A tryptophan, the only one in the sequence, marks a helical edge of the binding site on this target, a DUF5678 domain-containing protein from a Methanosarcinales archaeon. The binder was a nanobody of 122 residues, numbered sequentially along its chain. All structures and effects on binding described here came from computation, not from experiment.

Target: MNDLEWFKEHLAQLREKYASKLVAILNGEIIAVGDDLEEVARIIERKKRAGEIKGTPYTGRVGDDIAAVHIPSVYV

Starting nanobody: QVQLQESGGGLVQAGGSLRLSCAASGTFLSLSLRGWYRQAPGKEREFVATIRRSGITKYADSVKGRFTISRDNAKNTVYLQMNSLKPEDTAVYYCAVLFPTTDDDDDAVDYWGQGTQVTVSS

The two are predicted to dock like this:
Amino acid sequence: MNDLEWFKEHLAQLREKYASKLVAILNGEIIAVGDDLEEVARIIERKKRAGEIKGTPYTGRVGDDIAAVHIPSVYV
Amino acid sequence: QVQLQESGGGLVQAGGSLRLSCAASGTFLSLSLRGWYRQAPGKEREFVATIRRSGITKYADSVKGRFTISRDNAKNTVYLQMNSLKPEDTAVYYCAVLFPTTDDDDDAVDYWGQGTQVTVSS
Repeated sequence: MNDLEWFKEHLAQLREKYASKLVAILNGEIIAVGDDLEEVARIIERKKRAGEIKGTPYTGRVGDDIAAVHIPSVYV
Repeated sequence: QVQLQESGGGLVQAGGSLRLSCAASGTFLSLSLRGWYRQAPGKEREFVATIRRSGITKYADSVKGRFTISRDNAKNTVYLQMNSLKPEDTAVYYCAVLFPTTDDDDDAVDYWGQGTQVTVSS
């Protein structure tokens, strides 16, 4: 299950804990929470530099249309 | 809700070892991290270790190199292997379920276990 599918599957629980927040998901884990994209991106970048995470997270806003808030991953 | 059950505490001589276990059940576990905290008499509860579902760990400096946190995701159980125990490690040990916050360096504990006593004699 990819991280977008994980986000959708857990959206009810996310709404209870993280209403109106952006959450970044990597391998079925919440690795960042923030109020805006810049805050979440900063946390993700810090964790990548520190070696705490590997790969590209999915970021979604809890309670909004998923397509409208998606942070594009790097495509190669 | 979340229920946590610790086991494995007891009395041990300095230099000895103990292994704590914490079984978890309930909702929200897939959103969470697991951890261990401890509270000595007259002190505030303090961080010991956390582990993510991925296996990435974090330790308090006072236990680094002596304690190892691990998890079995299939059993929803976390362990704390405590080696080279010192009298200063004497405390009630609590397992915890934590959820990430908007503060990059800080996760909040939402659920605590009942605690298990660890006593290290000299």

Each mutant was built on, and compared with, the best design up to that point, called the reference. The starting nanobody was the first reference.

## Isoleucine at 104

D104I replaced a CDR3 aspartate that lay against the target's Ile43 and formed a salt bridge with its Arg46. The mutation was predicted to be detrimental to binding. The mutant could not be placed on the target with confidence; a branched, greasy side chain may have been a poor neighbour for the arginine.

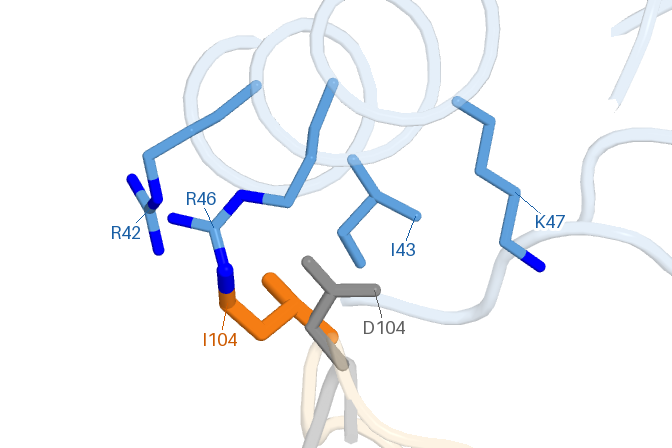
D104I beside the target's Ile43, Arg46 and Lys47, with the old side chain gray, the new one orange and target residues blue. Each close-up shows one of several predicted models, with close polar atoms joined by dashes; a bond that most other predictions lack is treated as absent in the text.

## Arginine at 100

P100R changed a CDR3 proline that touched the target's Ile30 and hydrogen-bonded through its backbone to Tyr18. Predicted binding after the mutation was weaker. No reliable pose emerged, perhaps because a long, charged residue suited this nonpolar spot less than a compact ring.

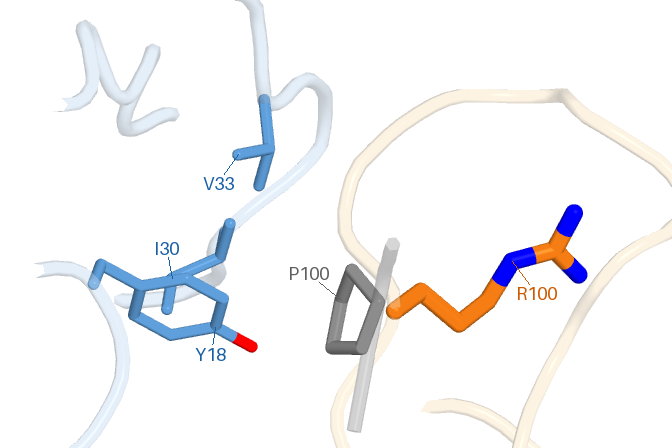
P100R overlaid on the reference pose, near the target's Tyr18, Ile30 and Val33.

## Polar residues in CDR1 and CDR3

S30Q/L31R/T102N altered two loops. In CDR1, Ser30 had hydrogen-bonded to the target's His10, and Leu31 had nestled among its Trp6, His10, Gln13, Leu14 and Ile30. In CDR3, Thr102 had touched the target's Lys21 and Val33.

The combination was a predicted loss for binding, and its pose was uncertain. A charge in the leucine's largely hydrophobic niche was a plausible cause, though no mutation was tested alone.

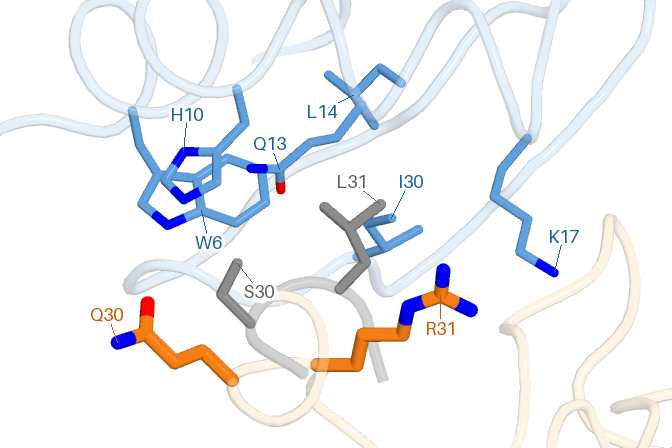
L31R and S30Q overlaid on the reference pose, near the target's Trp6, His10 and Ile30.

## Leucine at 101

T101L enlarged a CDR3 residue that only grazed the target's Val33. Carrying it, the nanobody was predicted to be a weaker binder than the reference. The model settled on no dependable pose, and so slight an original contact did not explain the result.

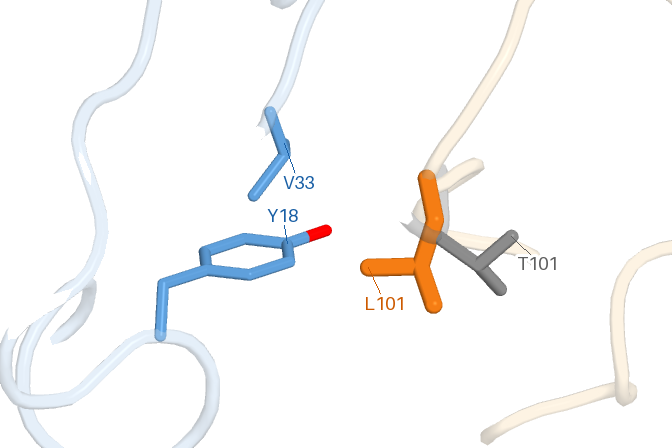
T101L beside the target's Tyr18 and Val33.

## A mutation in each loop

L31D/R52K/F99I changed the leucine near the target's Trp6, a CDR2 arginine resting on its Glu29 close to the like-charged Lys47, and a CDR3 phenylalanine lying on its Lys17. The mutant was expected to stick to the target less well than the reference. Its placement was unresolved. Burying an aspartate is generally costly, but any of the three mutations could have been responsible.

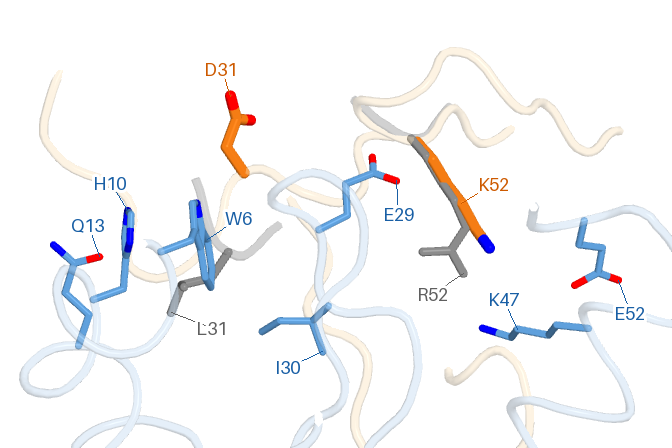
L31D and R52K overlaid on the reference pose, near the target's Trp6, Glu29 and Lys47.

## Redistributing aromatic rings

L31W/F99N/T101Y added rings at binder positions 31, by the target's Trp6 and Leu14, and 101, by its Val33, while removing the ring that lay on its Lys17. Interaction with the target was predicted to be disfavoured. Without a trustworthy pose, crowding by the new rings could not be distinguished from loss of the old one.

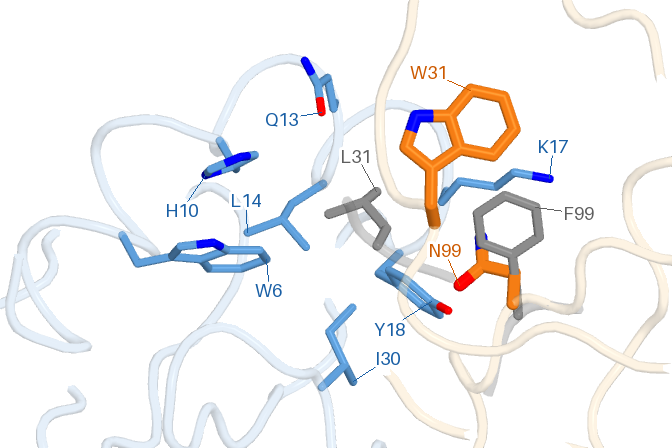
L31W and F99N overlaid on the reference pose, near the target's Trp6, Leu14 and Lys17.

## Asparagine at 110

D110N removed the charge of a CDR3 aspartate paired with the target's Lys17. As far as binding went, the mutation was computed to be roughly neutral, and the reference was retained. The asparagine merely brushed the lysine, suggesting that the salt bridge had added little, as is common where water competes for the charges.

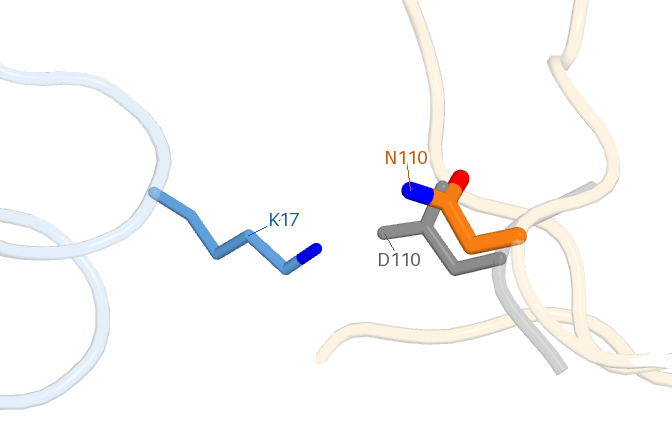
D110N beside the target's Lys17.

## Isoleucine at 52

R52I put a hydrophobic residue in place of the arginine that lay on the target's Glu29, near its Lys47. Modelled binding was weaker, with no convincing pose. Any relief from repulsion by the lysine was apparently outweighed by losing a suitable partner for the glutamate.

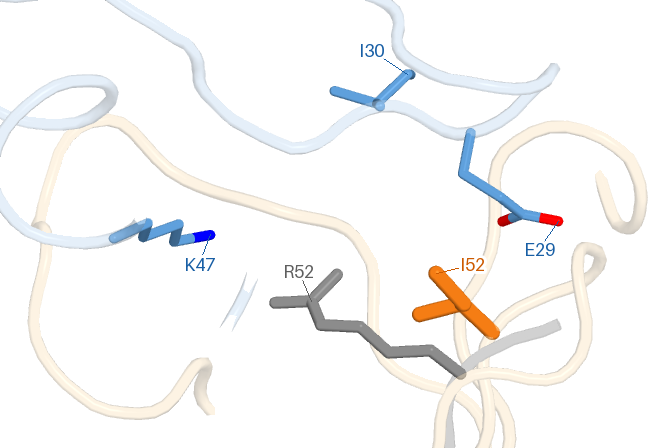
R52I beside the target's Glu29, Ile30 and Lys47.

## Histidine at 52

R52H offered the target's Glu29 a polar ring instead of the same arginine. This was a computed loss for binding, and the pose was again in doubt. Shorter and mostly uncharged, histidine probably lacked arginine's reach and attraction to the acid.

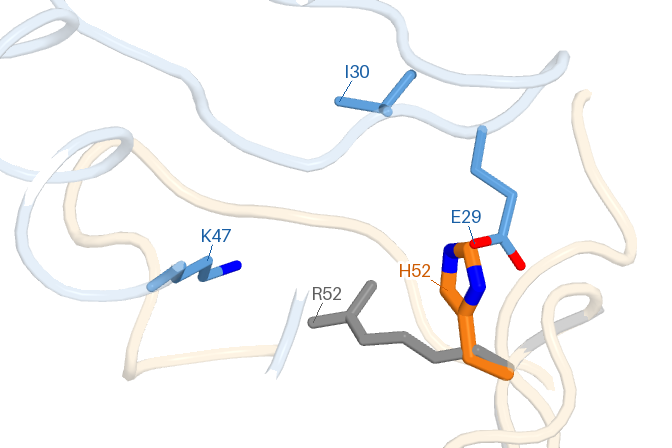
R52H overlaid on the reference pose, near the target's Glu29 and Lys47.

## Small residues in the acidic run

D103G/D104S/D105G replaced three consecutive CDR3 aspartates. Only Asp104 had engaged the target steadily, at Ile43 and Arg46. The mutant was predicted to be a stronger binder and became the reference.

Gly103 formed a backbone-to-backbone hydrogen bond with the target's Val33, while the backbones of Ser104 and Gly105 bonded to its Arg46 and Lys47, respectively. The binder's Thr102 also reached the target's Gly34. Smaller, uncharged residues probably let the main chain approach closely enough to offset the lost salt bridge, although the credit belonged to the set as a whole.

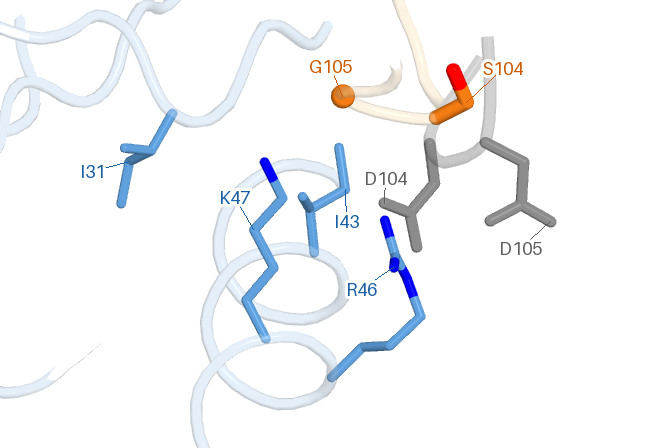
D104S and D105G beside the target's Ile43, Arg46 and Lys47.

## Proline at 99

F99P removed the phenylalanine that, in the new reference, lay against the target's Lys17 and Tyr18. The mutant was predicted to stick far less well, and no credible pose was found. Proline probably could not replace the broad aromatic surface, and it may also have distorted CDR3.

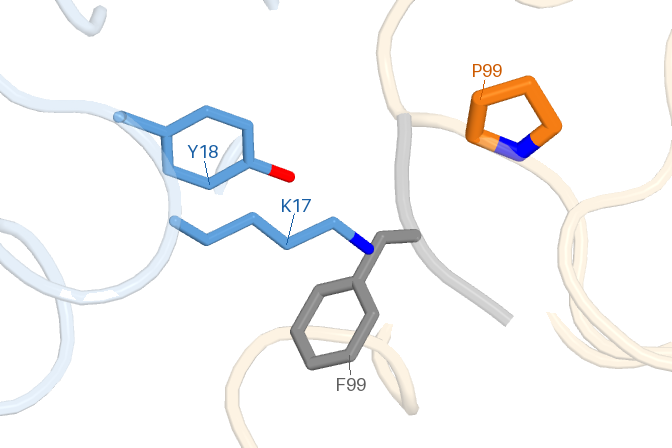
F99P beside the target's Lys17 and Tyr18.

## Asparagine at 52

R52N put a short amide where arginine rested on the target's Glu29. Under this mutation, the modelled interaction was disfavoured. Asparagine still touched the glutamate, and the binder's Pro100 gained contact with the target's Val33, but Leu31 lost its hold on the target's Ile30. As with isoleucine and histidine, the missing length and positive charge seemed to matter.

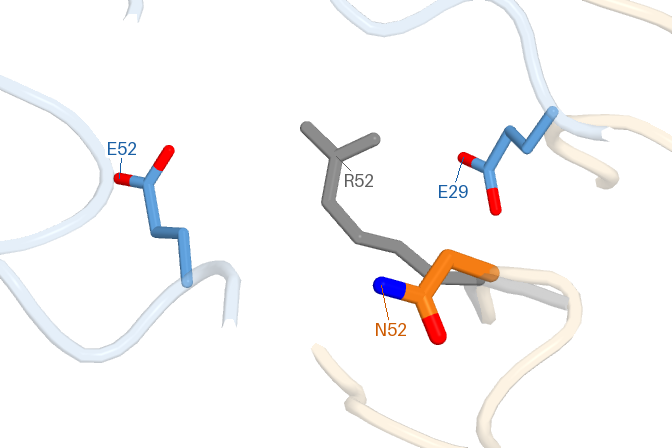
R52N near the target's Glu29 and Glu52, with the reference overlaid on the mutant's pose.

## Larger residues along CDR3

T101Y/S104Y/G105L enlarged the threonine skimming the target's Val33 and the two residues whose backbones bonded to its Arg46 and Lys47. The combination was predicted to be severely detrimental to binding and left the pose undetermined. The added bulk may have obstructed the loop's close approach, though the individual effects were unknown.

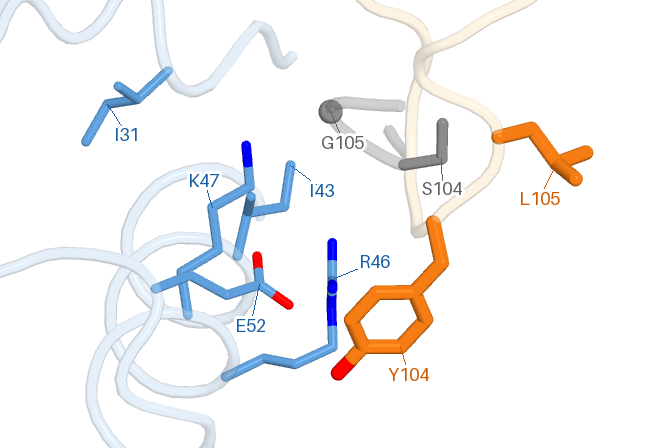
G105L and S104Y overlaid on the reference pose, near the target's Ile43, Arg46 and Lys47.

## Proline at 102

T102P replaced a threonine touching the target's Lys21, Val33 and Gly34. Predicted binding was far stronger, and this mutant became the reference.

Of those contacts the proline kept only Val33, but the whole pose shifted. The binder's Arg52 now formed salt bridges with the target's Glu29 and Glu52 and hydrogen-bonded to the Glu52 backbone, while Leu31 withdrew from the target's His10, Gln13 and Leu14. Proline restricts the backbone, so it may have held CDR3 in a shape that seated CDR2 better.

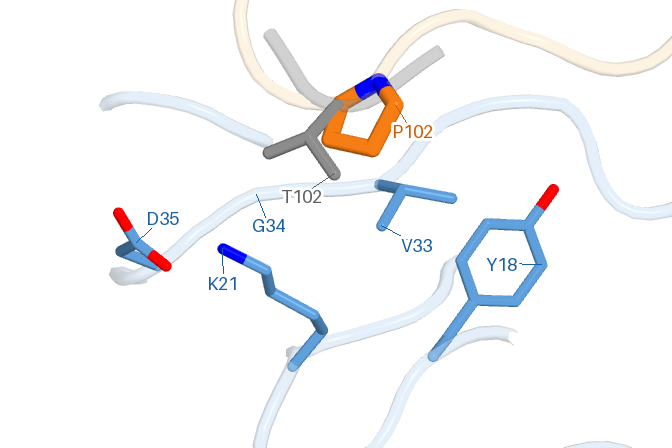
T102P beside the target's Lys21, Val33 and Gly34.

## Tyrosine at 103

G103Y added a large side chain to the glycine whose backbone paired with the target's Val33. It was a predicted loss for binding. Yet the tyrosine preserved that pairing, hydrogen-bonded to the target's Lys21 and touched its Glu39. The contacts therefore did not explain the loss; the loop may have needed glycine's conformational freedom.

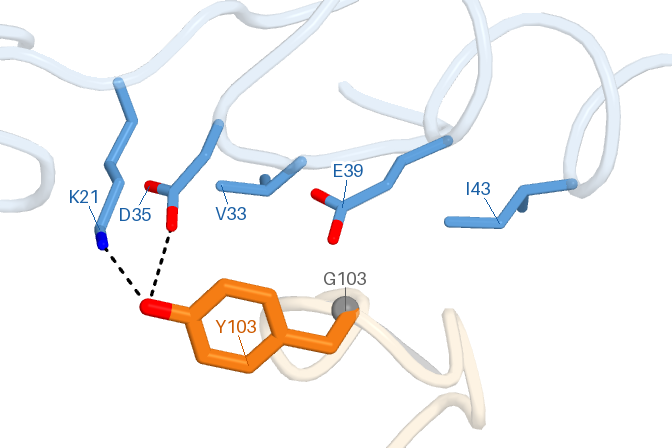
G103Y beside the target's Lys21, Val33 and Glu39.

## Moving an arginine between loops

R53S/F99Y/S104R changed three contact residues. Arg53 in CDR2 had hydrogen-bonded to the target's Asn27 backbone and Glu29, Phe99 had packed against its Lys17 and Ile30, and the Ser104 backbone had bonded to its Arg46. The mutant was computed to be a far weaker binder than the reference.

Ser53 bonded to the target's Glu29 and Arg104 kept the backbone bond, but Tyr99 lost the target's Ile30. The pose shifted, giving CDR1 more contact with the target's helix while Arg52 lost its salt bridges. That exchange probably accounted for much of the decline, whichever mutation caused it.

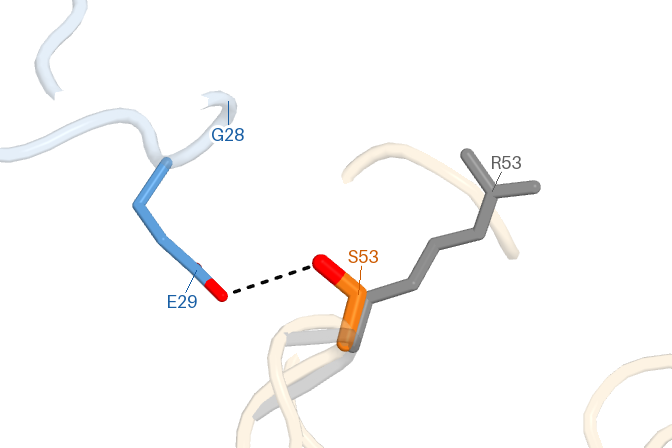
R53S near the target's Gly28 and Glu29, with the reference overlaid on the mutant's pose.

## Threonine at 30

S30T added a methyl group to a CDR1 serine that by now had no steady target contact. The mutant was predicted to stick better and became the reference. Thr30 packed against the target's Trp6, Leu31 gained contact with its His10 and Gly28, and Arg52 settled against its Glu52. The methyl probably gave the tryptophan ring a small nonpolar surface to rest on.

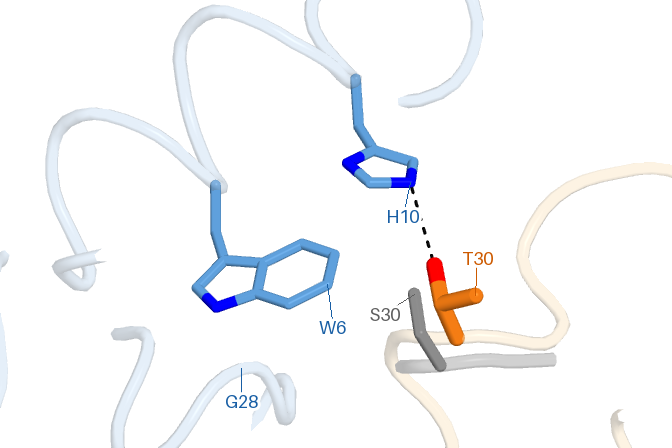
S30T beside the target's Trp6, His10 and Gly28.

## Tyrosine at 100

P100Y replaced the proline that now lay along the target's strand at Ile30, Ile31 and Ala32. The interaction was predicted to be strongly disfavoured, and the mutant had no well-defined pose. Like arginine before it, tyrosine was probably too large here and gave up proline's backbone constraint.

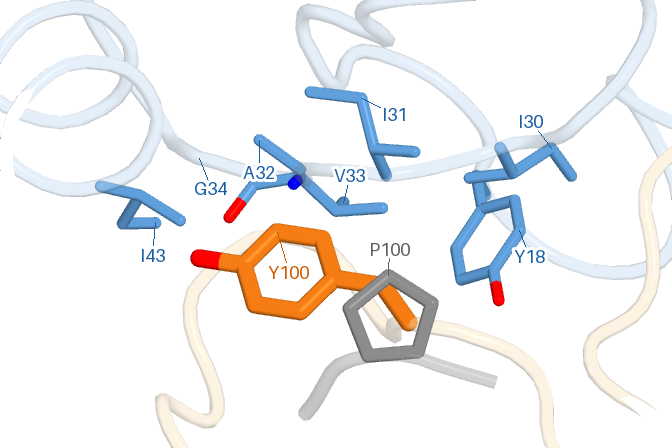
P100Y overlaid on the reference pose, near the target's Ile30, Ile31 and Ala32.

## Mutations in CDR1 and CDR2

F28Y/L31I/R53I changed residues that shared one side of the site. Phe28 had packed among the target's Gln13, Leu14, Lys17, Tyr18 and Ile30. Leu31 had touched its His10 and Gly28 and paired backbones with its Ile30. Arg53 had lain on its Trp6 and Gly28, bonding to Asn27 and Glu29.

The combination was predicted to be highly detrimental to binding. Tyr28 touched only the target's Glu16 and Lys17, Ile31 packed against the helix but lost the backbone pairing, and Ile53 kept just the bond to the target's Glu29. The binder's Arg52 also lost its packing and backbone bond with the target's Glu52. These losses offered a likely explanation without singling out one mutation.

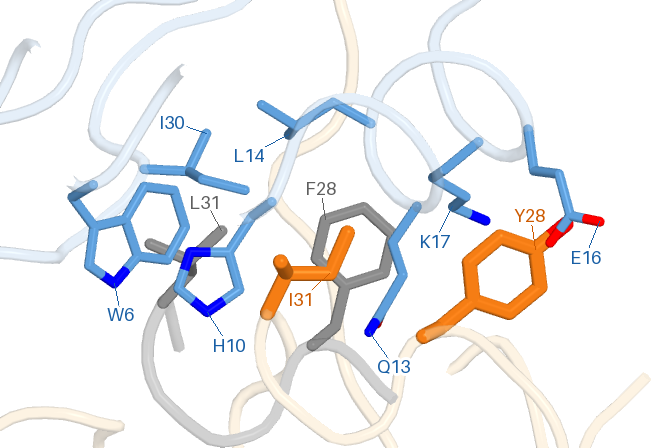
L31I and F28Y beside the target's Trp6, Leu14, Lys17 and Ile30.

## The resulting design and its site

The best design overall carried S30T/T102P/D103G/D104S/D105G. It had a confidently modelled interface and was predicted to bind far better than the starting nanobody.

Final nanobody: QVQLQESGGGLVQAGGSLRLSCAASGTFLTLSLRGWYRQAPGKEREFVATIRRSGITKYADSVKGRFTISRDNAKNTVYLQMNSLKPEDTAVYYCAVLFPTPGSGDDAVDYWGQGTQVTVSS

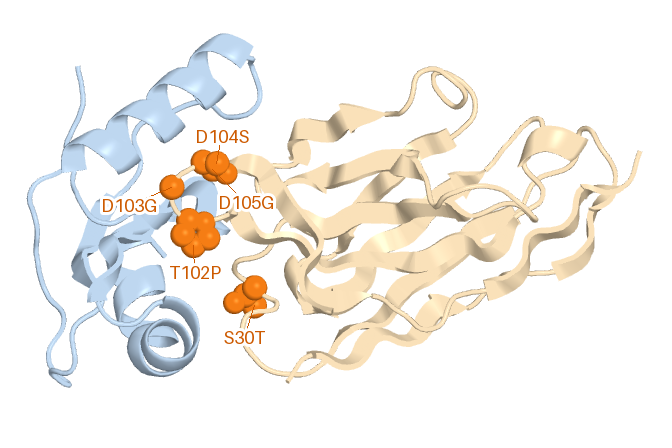
The whole final complex, with the target pale blue, the binder pale orange and side chains that differ from the start as orange spheres.

The predictions favoured a binder that covered the target's nonpolar patch around Ile30 with Phe28, Leu31 and Phe99, and met its Trp6 with Thr30 and Arg53. Of these, only positions 30 and 99 were tested singly. Binder position 52 called for arginine, whose long, positive side chain spanned the target's Glu29 and Glu52; shorter, uncharged replacements were all predicted to weaken binding.

In CDR3, the models preferred prolines at 100 and 102 against the target's strand, followed by small residues at 103 to 105 whose backbones reached its Val33, Arg46 and Lys47. The binder's Asp106 and Asp107 supplied salt bridges to those two basic residues, though neither was tested, while the charge of Asp110 appeared dispensable. Above all, the predictions argued against bulky side chains from 100 to 105 and against combinations that pulled Arg52 away from its glutamate partners.